Client: The target is a bacterial dUTP diphosphatase, with this sequence: MTQELSVQFQRLPSNPDLPLPARATPQAAGYDIRSAIEVVQNPGEIRLISTGLIMELPEGMECQVRPRSGLALKYGITLPNSPGTIDPDYRGEVKIIIQNLGSEQVTLIRGERVAQLVFSLLKAPKFRGERT
The starting antibody Fv is: VH: EVQLVESGGGLVQPGRSLKLSCLASGSTSGIYLMKWIRQAPGKGLEWVASIWPEDDETYYADTVKGRFTISRDNARNTLYLQMTSLRSEDTALYYCAAYADYEIGELREFWGPGTVVTVSS VL: EIVLTQSPTTMAASPGEKVTLNCLASSSVSVITWYQQKSGASPKLWIYGTSNLASGVPNRFSGSGSGTSYSLAISSMEAEDVATYYCLHIKSPSSRTFGAGTKLELK

Folding the sequences together gives this model.
């Protein structure tokens, strides 16, 4: 039997209990992912946020890590590498790069939704270089 | 579904040892965390120890660290709690519990009925 | 190190009443889990991630809170809701703290 498009998550010890990524509404494109840690972030700082999840994408699928508008509006938090790309062969912990563009120190709480994941099917074109 | 059944509880004197077992059956492939929780008579819940089946990483409450060892036998689907240097304050109903994720991604938690440990002279 | 103080210790409610059980943390926490334990039975996961109902939990239950103050609410008390409710905080893989529980009784 052929393709069943499913995404598997493995939990790390930092995340035994948080809800897995879920859409806020049935028609939302993004699945909210949560921080497994508490972070105090000064203005201008770039931090790497552990999610406590390893994600296993099926072959031919990518995942993009995109900002949440609520986090940007409330705290001035951005994802400086947005959209981040998670390749189907990545087997490490999903980590979210964040930067505080606001003027005040921000505390991000363990369990807070810090990004959204958007899943897409890849096309792998062949590139042709000619010498002849 | 997962079913958990504890055994090995009993009456023991202070300073002695006891080994608890917890047999898991049913859909056990989704279990990612197993743990022991205890409840002293008429009291609330207290976490004792946890183990992660993937790599057998273990974690302990400060009240039992150095005296208790959590382990498992994957081939037998059995979780253990080796208790040594038992004290009267270890008297409790000991529950085995497990967190599981399945393909649908919903967090599930299963508990056994518990086994009673009484530490008394 | 984090102490969870549940109040009231005991509460009684008539069928149909709104019930609110409180969990106060000694310092700011991010996520609270709730368990239900009926007399003579094992605890059940009831609410996780502060506000997500576990499988099979009736929609009359809700969880909320932030900072140091968290609550479990029942919009309309039913007889089957008689139980002791515990809150739990997981700070790290080695640090997990239960509250002392609130016993909910039928008036």
């Amino acid at each position: 039997m052929t393709q069943e498009l499913s995404v598997q998550f493995q939990r790390l010890p930092s995340n035994p209990d948080l809800p897995l990524p879920a859409r806020a509404t049935p028609q939302a494109a993004g699945y909210d992912i949560r921080s497994a840690i508490e972070v105090v972030q000064n203005p201008g700082e770039i931090r790497l946020i552990s999610t406590g999840l390893i994600m296993e994408l099926p072959e031919g699928m990518e995942c993009q890590v995109r900002p949440r508008s609520g986090l940007a509006l409330k705290y001035g938090i951005t994802l400086p590498n947005s959209p981040g790309t998670i390749d189907p062969d990545y087997r490490g912990e999903v980590k979210i790069i964040i930067q505080n563009l606001g003027s005040e120190q921000v505390t991000l709480i363990r369990g807070e939704r810090v990004a959204q994941l958007v899943f897409s099917l890849l096309k792998a074109p062949k590139f042709r270089g000619e010498r002849t | 579904e997962v079913q958990l059944v504890e055994s090995g509880g009993g009456l023991v004197q202070p300073g002695r040892s006891l080994k608890l077992s917890c047999l898991a059956s049913g859909s056990t492939s989704g279990i990612y965390l197993m743990k022991w929780i205890r409840q002293a008579p008429g009291k609330g819940l207290e976490w004792v120890a946890s183990i992660w089946p993937e790599d057998d990483e273990t974690y302990y409450a400060d009240t039992v660290k150095g005296r208790f060892t959590i382990s498992r036998d994957n081939a037998r689907n059995t979780l253990y709690l080796q208790m040594t240097s038992l004290r009267s304050e270890d008297t409790a109903l000991y529950y085995c519990a497990a967190y599981a994720d399945y393909e649908i991604g919903e967090l599930r938690e299963f508990w056994g009925p518990g086994t009673v440990v009484t530490v008394s002279s | 190190e984090i102490v969870l103080t549940q109040s009231p210790t005991t509460m009684a409610a008539s069928p149909g009443e709104k019930v609110t059980l409180n969990c106060l943390a000694s310092s700011s926490v991010s996520v609270i889990t709730w368990y239900q334990q009926k007399s003579g039975a094992s605890p059940k996961l009831w609410i996780y991630g502060t506000s997500n109902l576990a499988s099979g939990v009736p929609n009359r239950f809700s969880g909320s809170g932030s900072g140091t103050s968290y609550s479990l609410a029942i919009s309309s008390m039913e007889a089957e809701d008689v139980a002791t409710y515990y809150c739990l905080h997981i700070k790290s893989p080695s640090s997990r703290t239960f509250g002392a529980g609130t016993k909910l009784e039928l008036k």
Where is the site?

Consultant: It is mostly loops, covering target residues Q10 to L20, R34, and I109 to E112. Numbering is sequential along each chain; antibody residues are marked heavy-chain or light-chain, and unmarked ones are the target's. Every structure and binding outcome here is computed rather than measured.

Client: Is it correct to say that heavy-chain L107M outperforms the starting design?

Consultant: No, it is predicted to underperform. The leucine rests against D17. With methionine, the complex has no reliable pose, so contacts cannot explain the loss.

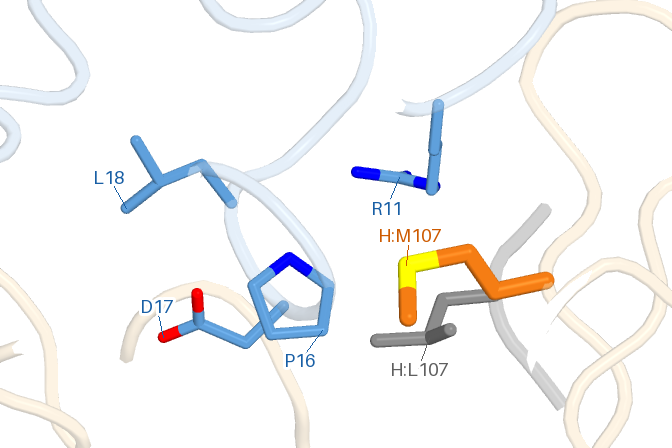
Heavy-chain L107M near target D17, with the old side chain gray, the new one orange and target residues blue. Dashes in these pictures mark polar contacts in a single prediction; the discussion ignores those that don't recur across predictions.

Client: Does heavy-chain W52K improve recognition?

Consultant: No, predicted recognition worsens. Tryptophan covers R11, L12, P13 and P16. The variant's placement is uncertain, but a thin, charged lysine probably cannot replace that broad ring.

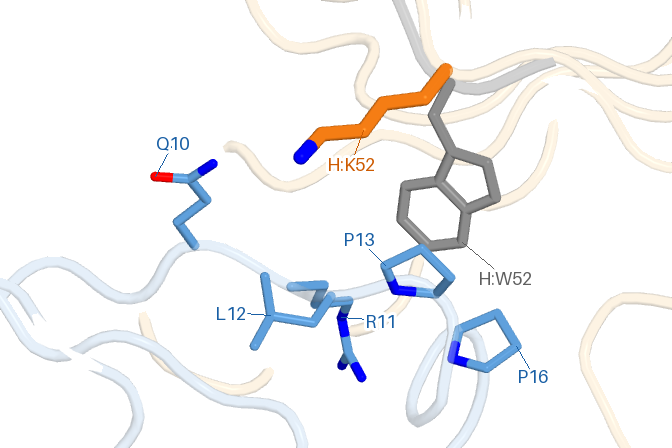
Heavy-chain W52K laid onto the earlier pose, near target R11, P13 and P16.

Client: Briefly: heavy-chain Y99L + light-chain S30V and binding?

Consultant: A large predicted improvement, making this the current lead. Valine trades serine's hydrogen bond to the R110 backbone for wider packing, on G111 and E112 as well as I109. Leucine only grazes P16, where tyrosine packs, and heavy-chain Y32 loses its hydrogen bond to R11. The added packing may outweigh these losses, but neither mutation is tested alone.

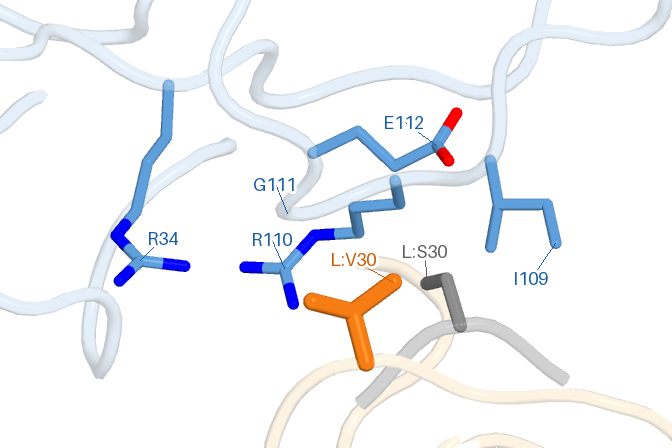
Light-chain S30V beside target I109 to E112.

Client: Tag heavy-chain Y59H + light-chain N52T: better, worse or tie.

Consultant: Far worse, as modelled. Histidine loses tyrosine's packing on P13, and threonine loses asparagine's faint touch on P19. The P13 contact looks the greater loss, though the effects are not separated.

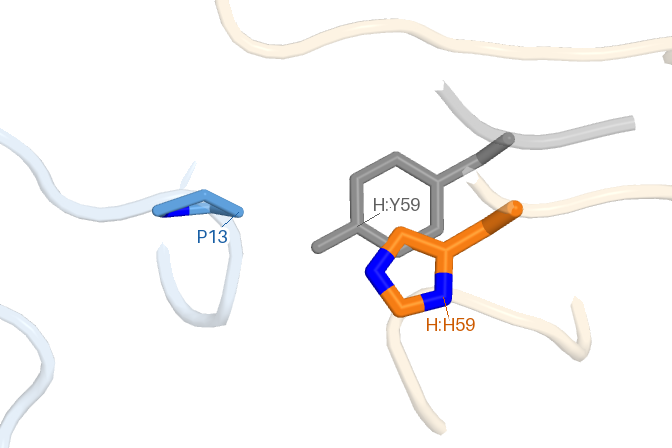
Heavy-chain Y59H beside target P13.

Client: Does heavy-chain Y59V + light-chain S28M outperform the current lead?

Consultant: No, it is predicted to fall far short, with no dependable pose. Valine may be too short to reach P13 as tyrosine does, while methionine adds bulk where serine just brushes I109.

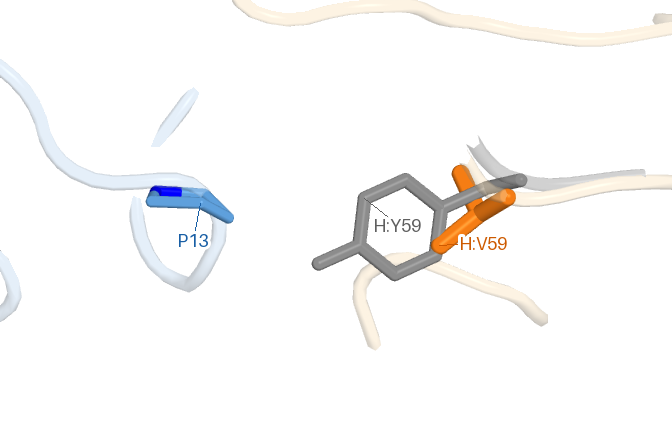
Heavy-chain Y59V beside target P13.

Client: Does heavy-chain W52Y + heavy-chain D101E + light-chain K91T improve recognition?

Consultant: No, predicted recognition worsens sharply, and the pose is unresolved. In the current lead, the aspartate only skims L20 and the lysine R110, so shrinking the ring over R11 to P13 and P16 is the likeliest cause.

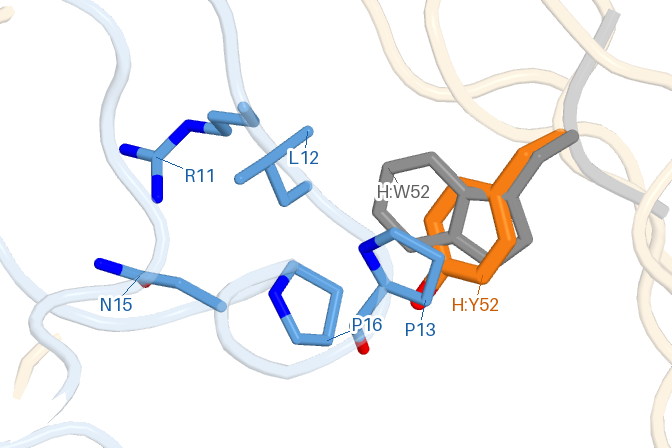
Heavy-chain W52Y laid onto the earlier pose, near target R11, P13 and P16.

Client: Briefly: heavy-chain W52S + light-chain R96W and binding?

Consultant: The pair is predicted to impair it. Serine keeps only P13 from the old ring's footprint. Heavy-chain Y32 loses its R11 packing and its bond to the P16 backbone, and light-chain V30 leaves E112. The new tryptophan packs on P16, which arginine only grazes; heavy-chain L33 gains P13, heavy-chain L99 gains P16, and light-chain G49 bonds backbone to backbone with D17. These scattered gains apparently do not compensate.

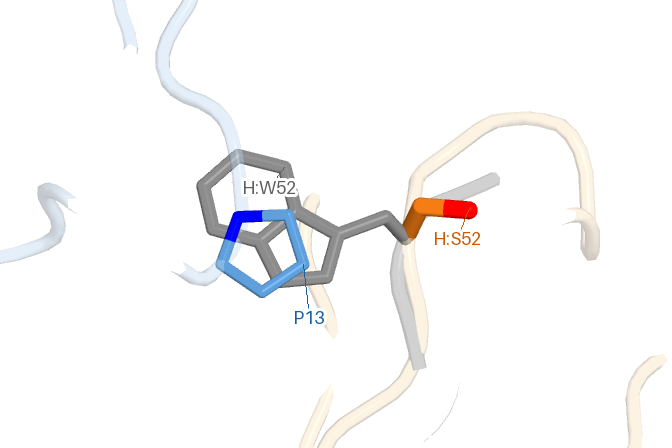
Heavy-chain W52S near target P13, with the old binder laid onto the new pose.

Client: Better, worse or tie for light-chain V31I + light-chain R96S?

Consultant: Worse, by prediction. Isoleucine sits against L18 as valine does, while serine gives up arginine's slight contact with P16. Such a small contact change explains little.

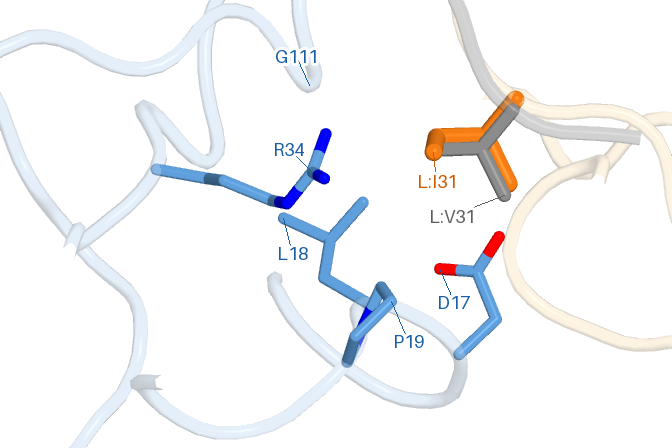
Light-chain V31I near target L18 and G111.

Client: Is it correct that light-chain V31I alone outperforms the current lead?

Consultant: Correct, it is predicted to, and it is carried forward. The partner is still L18, but the extra carbon may fit more snugly against that nonpolar side chain. This also points to light-chain R96S as the previous design's liability.

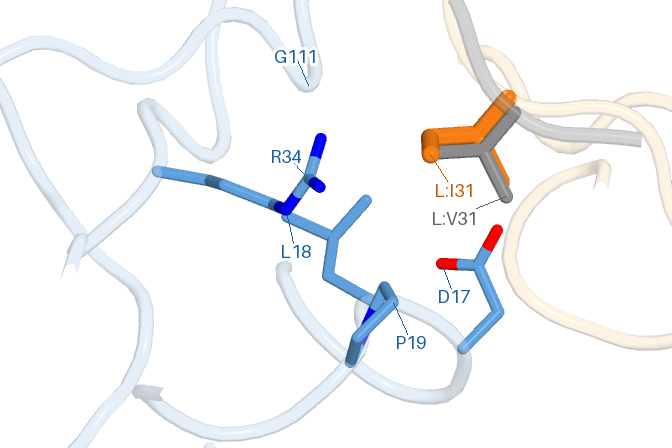
Light-chain V31I among target D17, L18, P19 and R34.

Client: Does heavy-chain W52F confer improved recognition?

Consultant: No, computed recognition is far worse. Phenylalanine holds P13 but loses R11, L12 and P16. Being aromatic seems insufficient; spanning this stretch probably takes tryptophan's double ring.

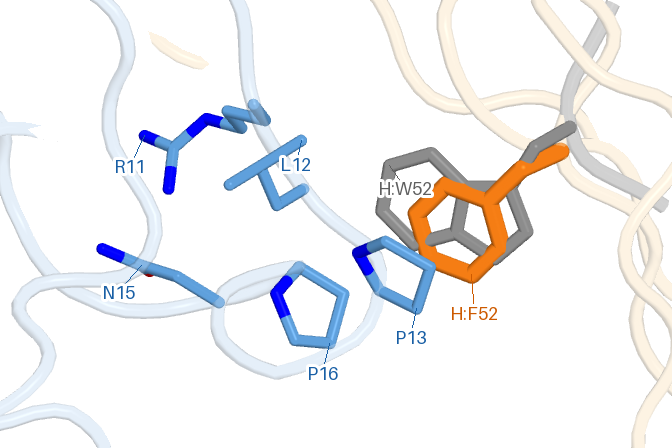
Heavy-chain W52F beside target R11, L12, P13 and P16.

Client: And heavy-chain W52F + heavy-chain P53Y, briefly?

Consultant: It greatly impairs predicted binding. Here phenylalanine reaches L12, P13 and P16 but still misses R11. Tyrosine, like the proline it replaces, makes no lasting contact, and removing proline may loosen the loop.

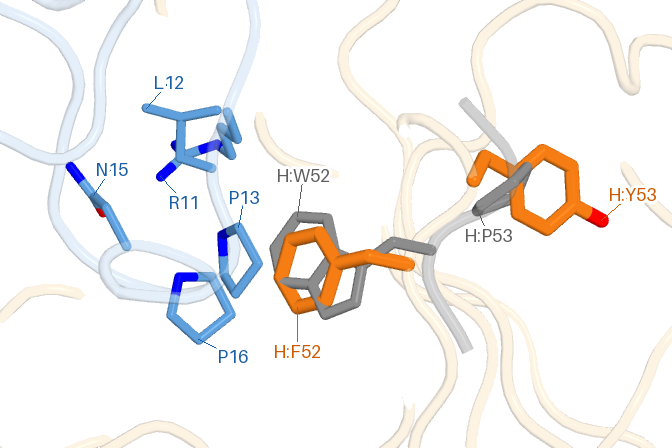
Heavy-chain W52F + heavy-chain P53Y near target R11, P13 and P16.

Client: Which tag fits heavy-chain L33S?

Consultant: A predicted tie, so the current lead stays. Leucine's marginal touch on P16 disappears and heavy-chain W52 loses R11, while heavy-chain E57 gains P13. These shifts may roughly cancel.

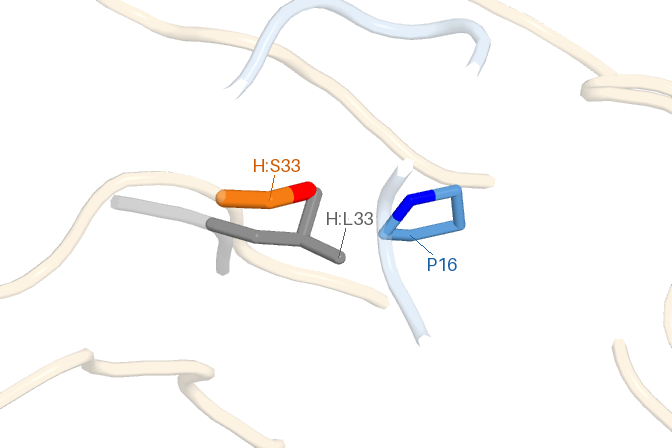
Heavy-chain L33S beside target P16.

Client: Does heavy-chain L33K + heavy-chain D101P outperform the current lead?

Consultant: No, it is predicted to underperform badly, and cannot be placed reliably. Proline cannot form the salt bridge that aspartate makes with R11 in the current lead, and lysine brings a charge to where leucine grazes the nonpolar P16. Either could hurt.

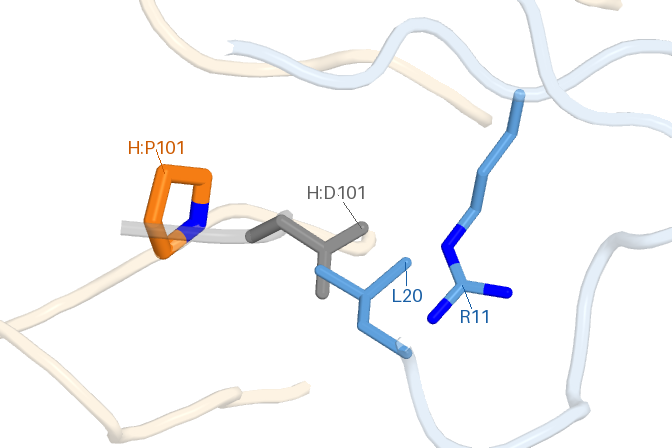
Heavy-chain D101P laid onto the earlier pose, near target R11 and L20.

Client: Does heavy-chain W52V + light-chain S28M + light-chain I90E improve recognition?

Consultant: No, predicted recognition drops steeply, leaving no trustworthy pose. Valine removes the broad ring, and methionine enlarges a serine near I109. Glutamate replaces an isoleucine lying against P16 and D17, where like charges could repel. The blame cannot be divided.

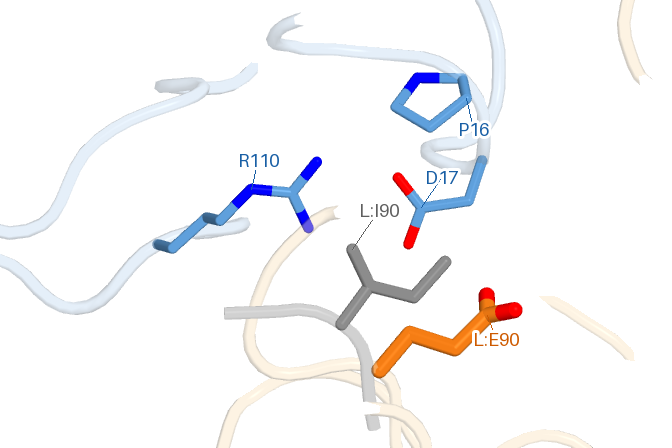
Light-chain I90E near target P16, D17 and R110.

Client: In short, what does heavy-chain Y32W + light-chain I31E + light-chain R96L do?

Consultant: It severely impairs modelled binding, and the new contacts are uncertain. Tyrosine packs on R11 and P16 and bonds to the P16 backbone, a fit tryptophan may not reproduce. Glutamate probably suits L18 poorly compared with isoleucine, and the arginine near P16 goes too.

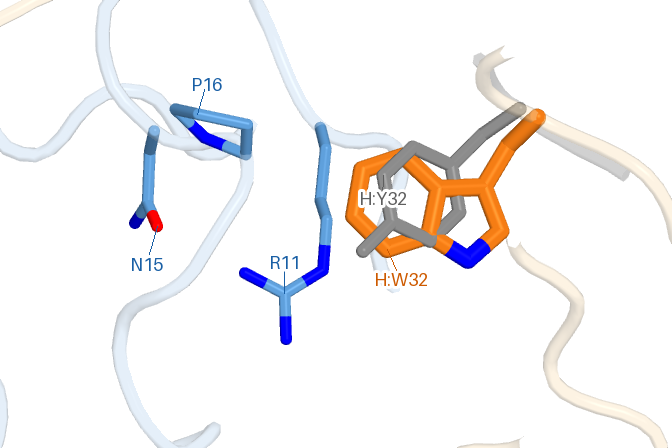
Heavy-chain Y32W laid onto the earlier pose, near target R11, N15 and P16.

Client: How would you tag heavy-chain I104L + heavy-chain L107M + light-chain P93A?

Consultant: Better, as predicted, and it becomes the current lead. Methionine packs on D17, which the leucine it replaces no longer holds steadily. The new leucine drops isoleucine's faint contacts with L20 and P21, and alanine keeps proline's P13 contact but not S14. The D17 contact may help, yet heavy-chain L107M alone fares worse in the starting design, so its surroundings or the accompanying mutations probably matter.

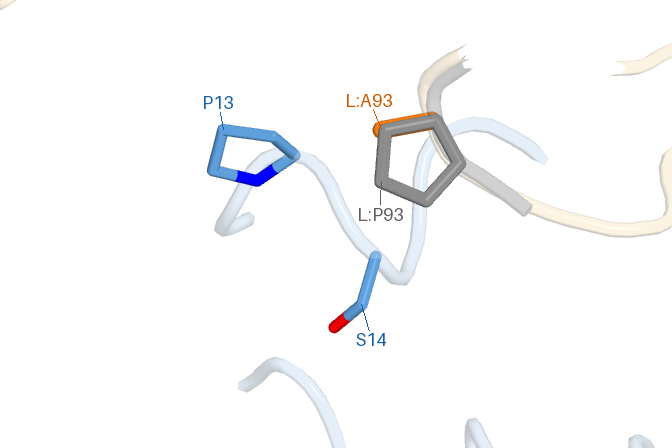
Light-chain P93A beside target P13 and S14.

Client: Is it correct that heavy-chain D101N + light-chain I31L outperforms the current lead?

Consultant: No, it is predicted to do far worse. Neutral asparagine loses the R11 salt bridge and the L20 packing, and merely brushes R11. Leucine meets R34 instead of L18. Both lost charge and altered branching may contribute.

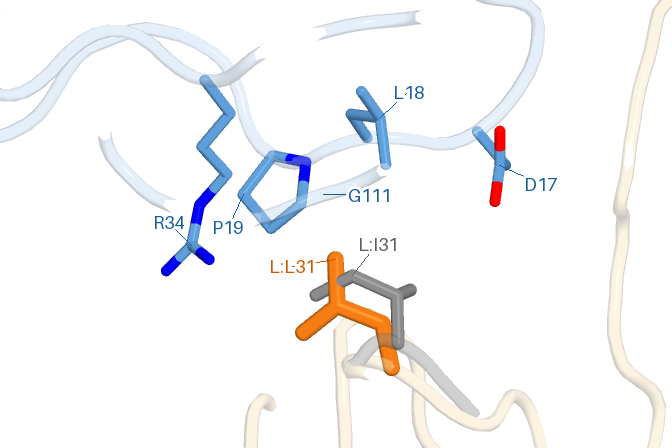
Light-chain I31L near target L18 and R34.

Client: Which design is best overall?

Consultant: The one carrying heavy-chain Y99L + I104L + L107M and light-chain S30V + V31I + P93A. It is predicted to bind far better than the start, with a confidently modelled interface. Its sequence is: VH: EVQLVESGGGLVQPGRSLKLSCLASGSTSGIYLMKWIRQAPGKGLEWVASIWPEDDETYYADTVKGRFTISRDNARNTLYLQMTSLRSEDTALYYCAALADYELGEMREFWGPGTVVTVSS VL: EIVLTQSPTTMAASPGEKVTLNCLASSSVVIITWYQQKSGASPKLWIYGTSNLASGVPNRFSGSGSGTSYSLAISSMEAEDVATYYCLHIKSASSRTFGAGTKLELK

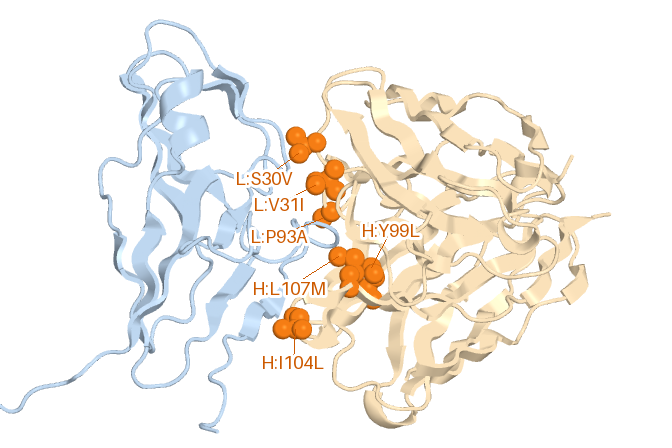
The final complex, with the target pale blue, the binder pale orange and side chains that differ from the start as orange spheres.

Client: What does this target want from a binder?

Consultant: The predictions favor aromatic cover for the stretch containing P13 and P16. Heavy-chain W52 is central, and every design replacing it fares worse. It is flanked by heavy-chain Y59 on P13 and heavy-chain Y32 on R11 and P16, while heavy-chain D101 offers R11 a negative charge.

They also favor branched nonpolar side chains: light-chain V30 against I109 to E112, light-chain I31 against L18, and light-chain I90 against P16 and D17. Heavy-chain M107 on D17 and light-chain A93 on P13 are supported only in combination.

They argue against shrinking the aromatics, neutralizing heavy-chain D101, putting charges into nonpolar contacts, or replacing light-chain R96, slight as its contact is. The evidence is cleanest for heavy-chain W52 and light-chain I31, where single mutations isolate the effect.